# An antibody Fv against the PABC domain of polyadenylate-binding protein

The target is the PABC domain of the cytoplasmic and nuclear polyadenylate-binding protein of Neosartorya fischeri. The site lies across several helices and extends to the end of the chain.

Target sequence: TGGLTAQTLNAVPPPQQKQMLGEALYPKIQAQQPELAGKITGMLLEMDNTELLGLLEDEEALRAKVDEALSVYDEYMK

Starting Fv: VH: QVQLVQSGAEVKKPGASVKVSCKAFGYVFYWWLLHWVRQAPGQGLEWVGWIDPEDGKTNYAQKFQGRVTMTRDTSISTAYMELSRLRSDDTAVYYCARNMLDRTAFDIWGQGTMVTVSS VL: DIQMTQSPSSVSASVGDRVTIACRASESVGDVLNWYQQRPGKAPQLLIYAGSRLQSGVPSRFSGSGSGTDFTLTINSLQPEDFATYYCQQLIRYRATFGGGTKLEIK

A model of the two together, with the target as the first chain:
């Protein structure tokens, strides 16, 4: 996870917090969805930071959220 | 600070083309869709289309199909909208706006670019 | 394309009044309906998304309701800074259409 915690996130202003979480999540999302990693990362960053930190530590939870985001994306892009 | 900053006002003659830029600050440009919306003087808002900065895919309103081209340069976090074969009813303020994919709304708008088409 | 019809096209009201603006879609948009405020000379700003959800930083006197085809924006206790034009917008499949706008004049 690169050592991200609530403490390290709280050391920076909120816009940078989302950037740090996105940069940590992006390669994990890309491993699951190479072509839509950017879009899915953007969608997931709307979640609370606490939830996002949890996803960084729980691969199965992250896979589930990526699948949910894909469903939403497919529904809207049809 | 998250913001979209657009290029300056343009004055064009009928038949010409115009290219408006929209530069993103404070967020990862290619993670979000970017829309273009225009507003003729005294009129309402009219959607022109969107670009996905990640892969360059576009989707245009039918009215503009064949006349509009949207592009981007991710290295400078900038999107472009080019409108060709201009006519006087293309006179409008052109806005770019960021789309929150899971909220399906435009949460950040550029300041607008006035394009005036006159003979 | 999904057409959006707003009413009224303009309204005059006093500070403190309650104002209601209607928006109707030509076919169901579920809850994919947004409201924007545009002050004179400024870019639009998001007020309400997903039919009823308040955007961060928007005063609680604004509320949205409805689903499907009929939607309402309500402004309780109108303030002088609410002088603006309001637009509804559907965004089904990321292909936007906007209502014609409602100009709110104070006094």
């Amino acid at each position: 996870t690169g050592g991200l915690t609530a403490q390290t996130l709280n050391a920076v202003p909120p816009p940078q917090q989302k950037q740090m979480l996105g940069e940590a999540l992006y390669p994990k999302i890309q491993a699951q969805q190479p072509e839509l990693a950017g879009k899915i990362t953007g969608m997931l960053l709307e979640m609370d930071n606490t939830e996002l930190l949890g996803l960084l530590e729980d691969e199965e939870a992250l896979r589930a959220k990526v699948d949910e985001a894909l469903s939403v994306y497919d529904e809207y892009m049809k | 600070q998250v913001q979209l900053v657009q290029s300056g006002a343009e004055v064009k003659k009928p038949g010409a083309s115009v290219k408006v830029s929209c530069k993103a600050f404070g967020y990862v440009f290619y993670w979000w869709l970017l829309h273009w919306v225009r507003q003729a003087p005294g009129q309402g808002l009219e959607w022109v289309g969107w670009i996905d900065p990640e892969d360059g895919k576009t989707n245009y309103a039918q009215k503009f199909q064949g006349r509009v081209t949207m592009t981007r340069d991710t290295s400078i976090s900038t999107a472009y909208m080019e409108l060709s074969r201009l006519r006087s009813d293309d006179t409008a303020v052109y806005y770019c706006a960021r789309n929150m994919l899971d909220r399906t709304a435009f949460d950040i708008w550029g300041q607008g670019t006035m394009v005036t088409v006159s003979s | 394309d999904i057409q959006m019809t707003q009413s009224p096209s303009s309204v005059s009201a006093s500070v403190g009044d309650r104002v209601t603006i209607a928006c109707r879609a030509s076919e169901s948009v579920g809850d994919v309906l947004n409201w924007y405020q545009q002050r004179p000379g400024k870019a639009p700003q998001l007020l309400i998304y997903a039919g009823s959800r308040l955007q961060s930083g928007v005063p609680s006197r604004f509320s949205g309701s409805g689903s499907g085809t009929d939607f309402t924006l309500t402004i309780n206790s109108l303030q002088p800074e609410d002088f603006a034009t309001y637009y509804c917008q559907q965004l089904i499949r990321y292909r936007a259409t906007f209502g014609g706008g409602t100009k709110l004049e104070i006094k």

All structures and binding outcomes described here are computed, not measured. Numbering is sequential along each chain and follows no antibody scheme. Binder residues are marked VH or VL, and unmarked residues belong to the target. Each variant is made from, and compared with, the best design so far, called the incumbent.

## The VH loops

VH p.Trp31Leu alters CDR-H1 of the starting Fv, whose placement on the target is too uncertain to assign contacts. Given this smaller side chain, the Fv will probably bind worse, according to the prediction. The variant cannot be placed reliably either, so no contact explains the result, and the start is retained.

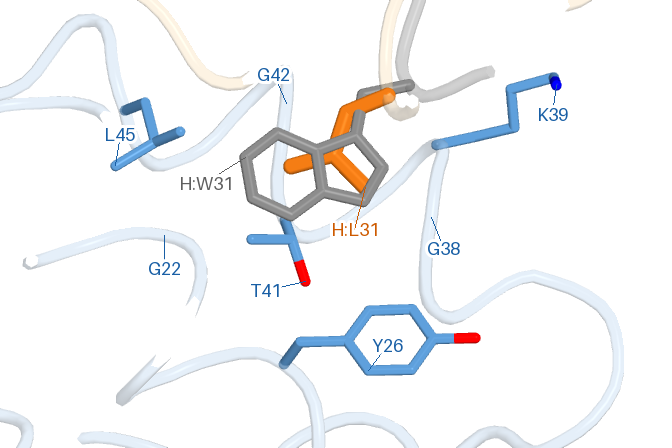
VH p.Trp31Leu, with the old side chain gray, the new one orange, and target residues including Tyr26, Gly38 and Leu45 blue. Dashes in these pictures mark polar contacts in a single prediction; only those that persist from model to model count as bonds in the text.

VH p.Glu54Ser removes a negative charge from CDR-H2, again with no known partner. The prediction is for a probably weaker hit than the incumbent. Its position also remains unresolved, and the glutamate stays.

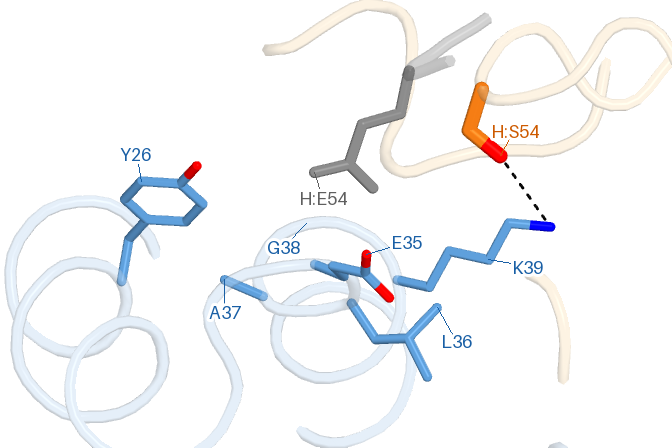
VH p.Glu54Ser with target residues including Glu35, Gly38 and Lys39.

VH p.Thr104Arg replaces a CDR-H3 threonine whose contacts are likewise undefined. Once it is introduced, the predicted interaction strengthens greatly, and the variant becomes the incumbent. The Fv now has a defined position, with the arginine grazing Tyr76, although so slight a contact hardly explains so large a gain.

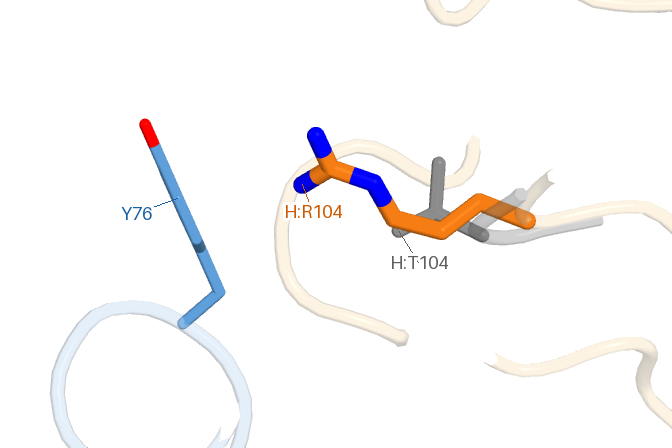
VH p.Thr104Arg with target Tyr76.

VH p.Trp31Asn removes an indole that lies against Gly22, Glu23, Tyr26, Gly38, Thr41 and Leu45. Swapped into the incumbent, it severely impairs predicted binding and is dropped. No dependable placement remains. Helical glycines leave room for a broad side chain, and this incumbent may rely on covering them.

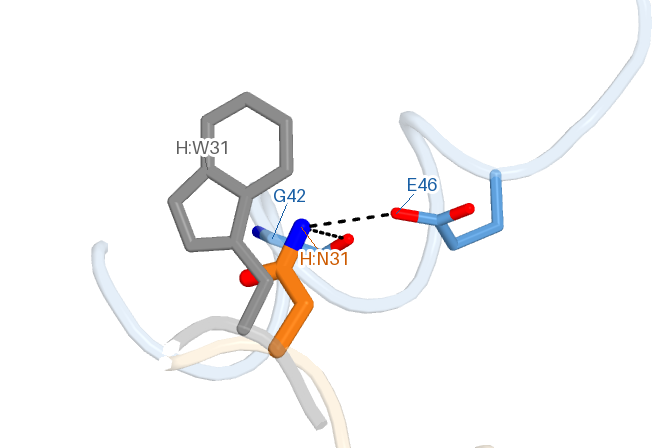
VH p.Trp31Asn with target Gly42 and Glu46, the old binder overlaid on the new pose.

VH p.Val28Thr/p.Trp32Tyr changes a valine resting on Gln19 and a tryptophan that only brushes Lys39, Gly42 and Glu46. Adding the pair should make binding tighter, and both are carried forward. The threonine hydrogen-bonds to Gln19 through side chain and backbone, the tyrosine settles on Gly42, and VH Met100 reaches Glu46. A polar partner for the glutamine and a better-fitting ring could each contribute.

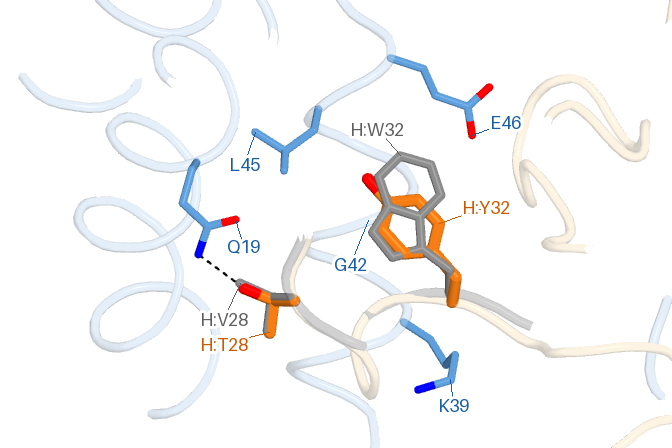
VH p.Val28Thr/p.Trp32Tyr with target residues including Gln19, Gly42 and Glu46.

VH p.Glu54Tyr replaces a carboxylate that forms a salt bridge with Lys39 and a hydrogen bond to the Gly38 backbone. This variant is predicted to be a far weaker binder than the incumbent, which stands. The Fv loses its defined position, plausibly because it depends at this stage on polar contacts that tyrosine cannot reproduce.

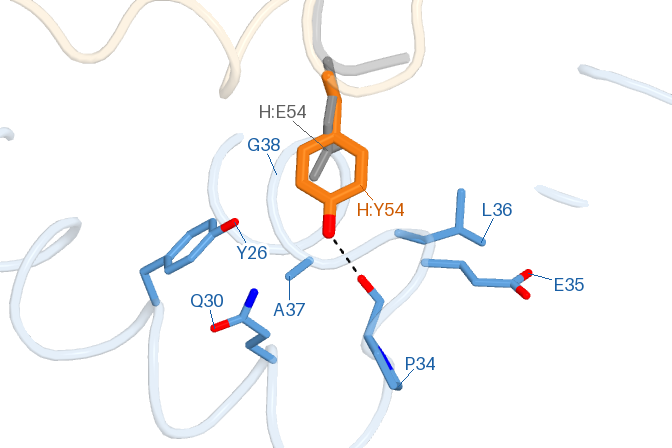
VH p.Glu54Tyr with target residues including Tyr26, Glu35 and Gly38.

## Around Glu46 and Tyr76

VL p.Arg93Met changes a CDR-L3 arginine in marginal contact with Tyr76. If given methionine, the Fv is expected to bind about as before, so the incumbent is kept. The methionine leans on Tyr76 while VH Thr28 loses its backbone hydrogen bond to Gln19, perhaps an even exchange.

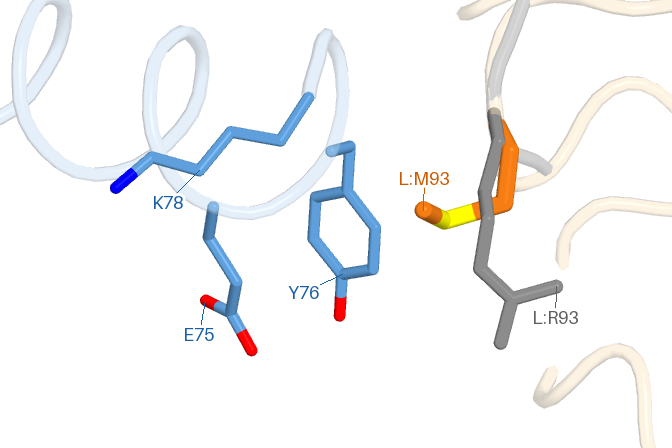
VL p.Arg93Met with target Glu75, Tyr76 and Lys78.

VH p.Arg103Phe/VL p.Tyr94Gly replaces an arginine that holds Glu46 by a salt bridge, hydrogen bonds and packing, and a tyrosine lying against Tyr76 and Met77. The result is a weaker predicted hit and is set aside. The phenylalanine lies among Lys39, Met43, Tyr73, Tyr76 and Met77, with a backbone hydrogen bond to Tyr76, which the glycine scarcely reaches. Other contacts shift, and VH Met100 also leaves Glu46. The new packing may not repay the loss of Glu46, but neither substitution is tested alone.

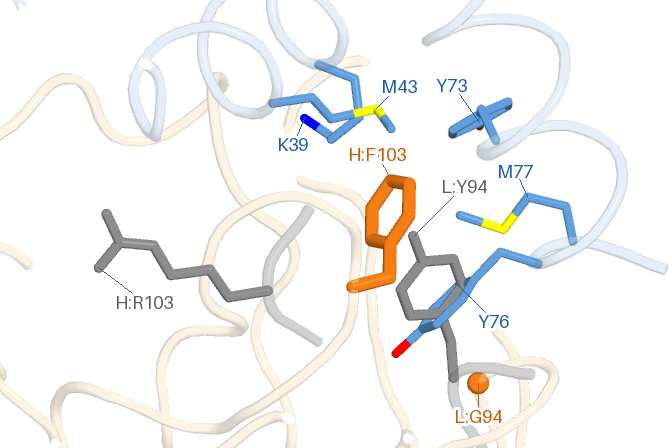
VH p.Arg103Phe/VL p.Tyr94Gly with target residues including Met43, Tyr76 and Met77, the old binder overlaid on the new pose.

VH p.Trp31Val/p.Asp52Leu/p.Met100Ala alters the indole over Gly22 and Gly38, an aspartate salt-bridged to Lys39, and the methionine against Glu46. Once these are introduced, the computed interaction weakens sharply, and none is kept. The Fv has no reliable placement. Losing ring coverage and a charge pair together is a possible cause, though the effects cannot be separated.

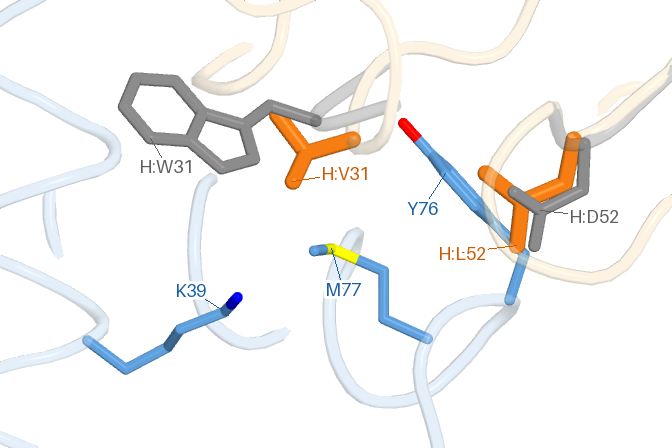
VH p.Trp31Val/p.Asp52Leu with target Lys39, Tyr76 and Met77, the old binder overlaid on the new pose.

VH p.Met100Ala/VH p.Asp102Gly/VL p.Tyr94Ala shortens three side chains. The methionine and aspartate both touch Glu46, and the tyrosine meets Tyr76 and Met77. Swapped into the incumbent, the set boosts predicted binding and is carried forward.

VH Gly102 preserves a backbone hydrogen bond to Glu46 without placing a like charge beside it, and VH Ala100 largely withdraws. VL Ala94 still touches Tyr76 and adds a hydrogen bond between their backbones. VH Asn99 engages Tyr76 and VH Leu101 reaches Tyr73, while VH Thr28 and VH Arg103 each give up a hydrogen bond. Relief of repulsion and closer approach of the loops are both credible explanations.

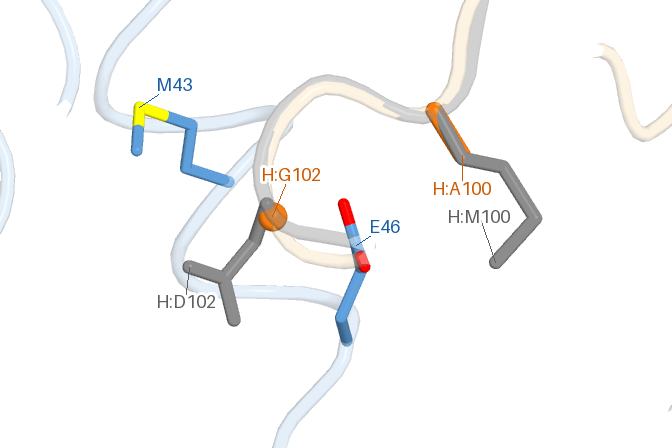
VH p.Met100Ala/p.Asp102Gly with target Met43 and Glu46.

## The flanks at CDR-H1 and CDR-L3

VH p.Tyr30Thr replaces a residue that rests against Tyr26 and Gly38 and hydrogen-bonds to Lys39 through its backbone. Adding it is expected to make binding slightly tighter, and it joins the incumbent. The backbone bond survives, but the ring contacts and the VH Glu54 salt bridge to Lys39 disappear. These losses do not account for the small gain.

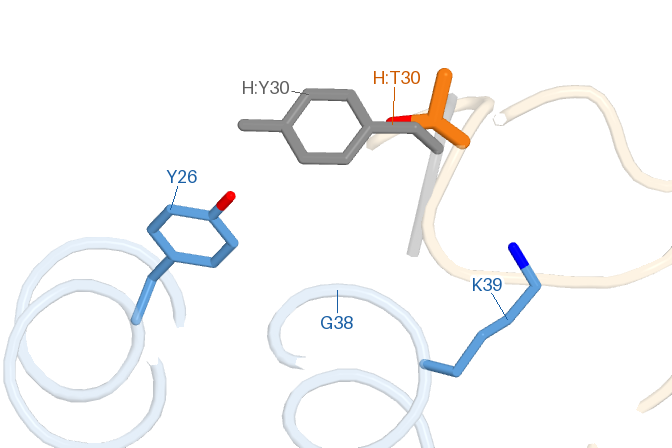
VH p.Tyr30Thr with target Tyr26, Gly38 and Lys39.

VL p.Arg93Gln removes an arginine that now lies along Glu75, Tyr76 and Lys78, pairing with the charge of Glu75 and hydrogen-bonding to its backbone. The variant is much like the incumbent in predicted binding and is not adopted. Glutamine only skims these residues, and VL Ala94 loses its bond to Tyr76. Compensation may come from VH Glu54 regaining its salt bridge and VH Val2 meeting Pro15.

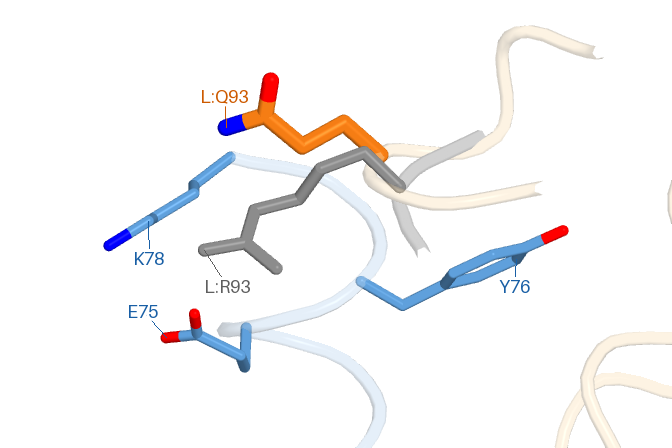
VL p.Arg93Gln with target Glu75, Tyr76 and Lys78.

VH p.Trp31Tyr/p.Trp50Asn/p.Leu101Ile changes the indole over the glycines, another against Met77, and a leucine among Lys39, Met43, Tyr73 and Tyr76. If given all three, the Fv is predicted to bind about equally well, leaving the incumbent in place. The tyrosine covers much the same patch, the asparagine has no lasting contact, and the isoleucine loses Tyr73 but retains a backbone bond to Glu46. Similar chemistry at VH 31 and 101, with a restored VH Glu54 salt bridge, may cushion the losses.

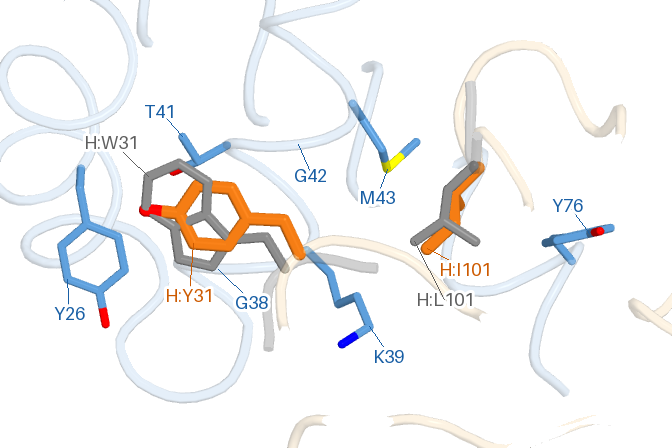
VH p.Trp31Tyr/p.Leu101Ile with target residues including Tyr26, Gly38, Met43 and Tyr76.

VH p.Gly26Leu/VH p.Trp31Glu/VL p.Arg93Asn alters a glycine at the edge of Gln19, the same indole over the glycines, and the arginine paired with Glu75. The prediction is a comparable hit, and the incumbent remains. The leucine meets Pro15, the glutamate lies against Gly38, Thr41 and Gly42, and the asparagine makes only faint contact. An aromatic residue at VH 31 thus appears dispensable here, perhaps because other contacts now hold the Fv in place.

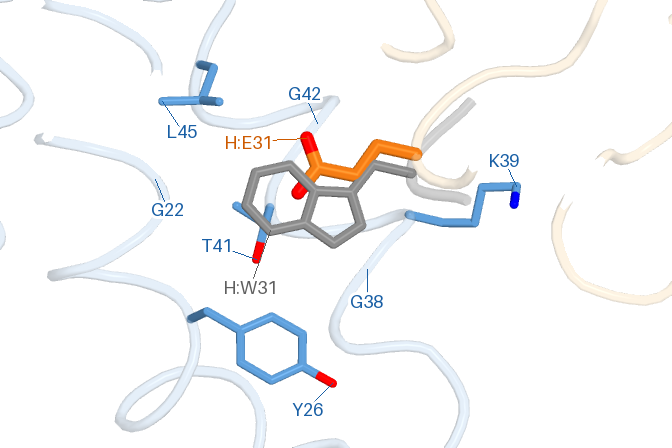
VH p.Trp31Glu with target residues including Gly38, Thr41 and Gly42.

## The CDR3 loops and the rim

VL p.Leu91Asn/p.Ile92Val changes a leucine set against Tyr76 and an isoleucine that hardly reaches it. Once both are introduced, the modelled interaction persists at about the same strength, and neither is retained. The asparagine keeps the packing and adds a hydrogen bond to Tyr76, while the valine stays peripheral. VH gains contacts at Pro15 and Gln16, but lost hydrogen bonds to Gln19 and Glu75 may offset these additions.

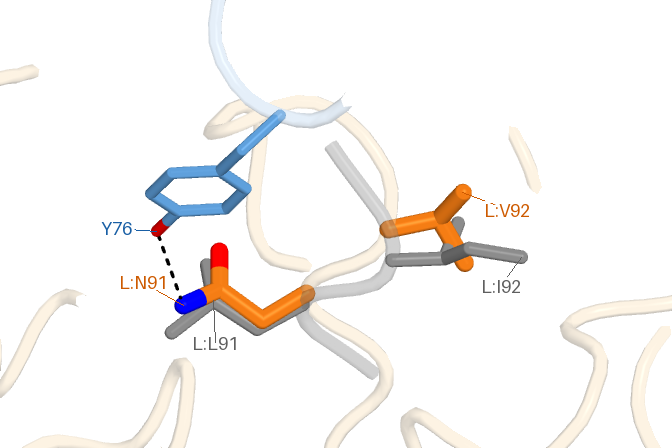
VL p.Leu91Asn/p.Ile92Val with target Tyr76.

VH p.Arg103Lys exchanges the arginine salt-bridged to Glu46 for another cation. Swapped into the incumbent, it does not appreciably alter predicted binding, so arginine stays. Lysine keeps only the backbone hydrogen bond to Glu46, which suggests that the salt bridge itself is not essential.

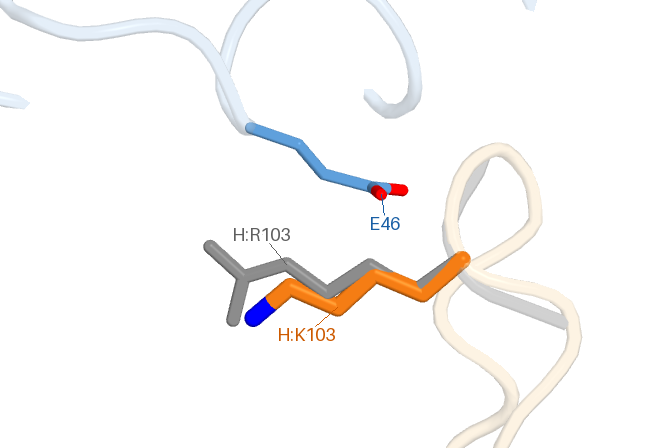
VH p.Arg103Lys with target Glu46.

VH p.Thr28Tyr/VH p.Glu54Trp/VL p.Arg93Asn replaces the threonine bonded to Gln19, a glutamate now only grazing Lys39, and the arginine at Glu75. Adding them should make little difference to computed binding, and they are not taken up. The tyrosine rests against Glu23 and hydrogen-bonds to it, while the other two touch the target only lightly. Unlike the earlier tyrosine at VH 54, this tryptophan replaces an already loosely engaged glutamate, which may explain the tolerance.

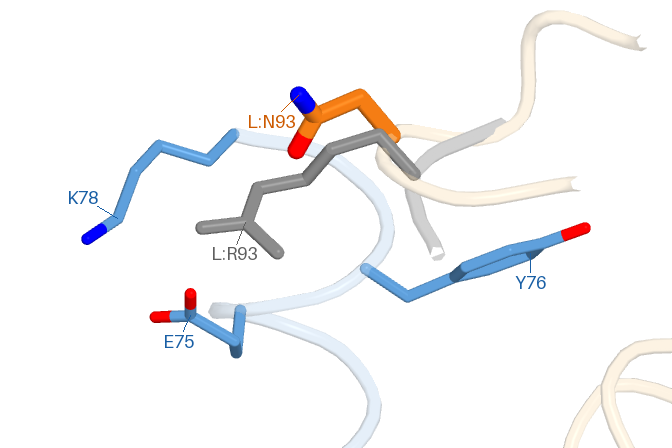
VL p.Arg93Asn with target Glu75, Tyr76 and Lys78.

## The interface as a whole

The best design of the series carries VH p.Val28Thr/p.Tyr30Thr/p.Trp32Tyr/p.Met100Ala/p.Asp102Gly/p.Thr104Arg and VL p.Tyr94Ala. It is predicted to bind far better than the start, through a confidently modelled interface.

Final Fv: VH: QVQLVQSGAEVKKPGASVKVSCKAFGYTFTWYLLHWVRQAPGQGLEWVGWIDPEDGKTNYAQKFQGRVTMTRDTSISTAYMELSRLRSDDTAVYYCARNALGRRAFDIWGQGTMVTVSS VL: DIQMTQSPSSVSASVGDRVTIACRASESVGDVLNWYQQRPGKAPQLLIYAGSRLQSGVPSRFSGSGSGTDFTLTINSLQPEDFATYYCQQLIRARATFGGGTKLEIK

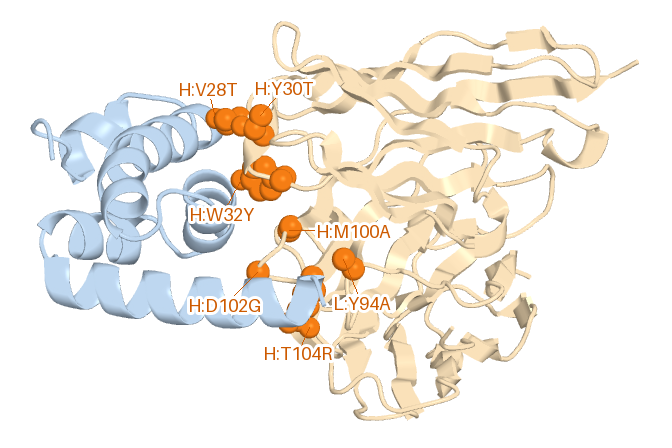
The final complex, with the target pale blue, the binder pale orange, and side chains that differ from the start as orange spheres.

The predictions favor a binder that engages both Glu46 and Tyr76. At Glu46, they favor backbone hydrogen bonds from VH 101 to 103, with small, uncharged residues at VH 100 and 102 and arginine or lysine at VH 103. A branched hydrophobic side chain at VH 101 spans Lys39, Met43 and Tyr76. Around Tyr76 lie VH Asn99, leucine or asparagine at VL 91, VL Ala94 and VH Arg104. That arginine gives the largest predicted gain and, in the final model, also hydrogen-bonds to the Val72 backbone.

On the neighboring helices, the favored design offers Gln19 a hydroxyl from VH Thr28, Gly42 a ring from VH Tyr32, and Lys39 the carboxylate of VH Asp52 and the backbone of the compact VH Thr30. Tryptophan at VH 31 is the best-supported cover for the patch around Gly38, although tyrosine and glutamate are tolerated in later combinations. VL 93 accepts varied side chains.

The predictions argue for caution over placing an acid beside Glu46, trading Glu46 contacts for aromatic bulk, or disturbing VH Trp31 and VH Glu54 before the rest of the interface is well established.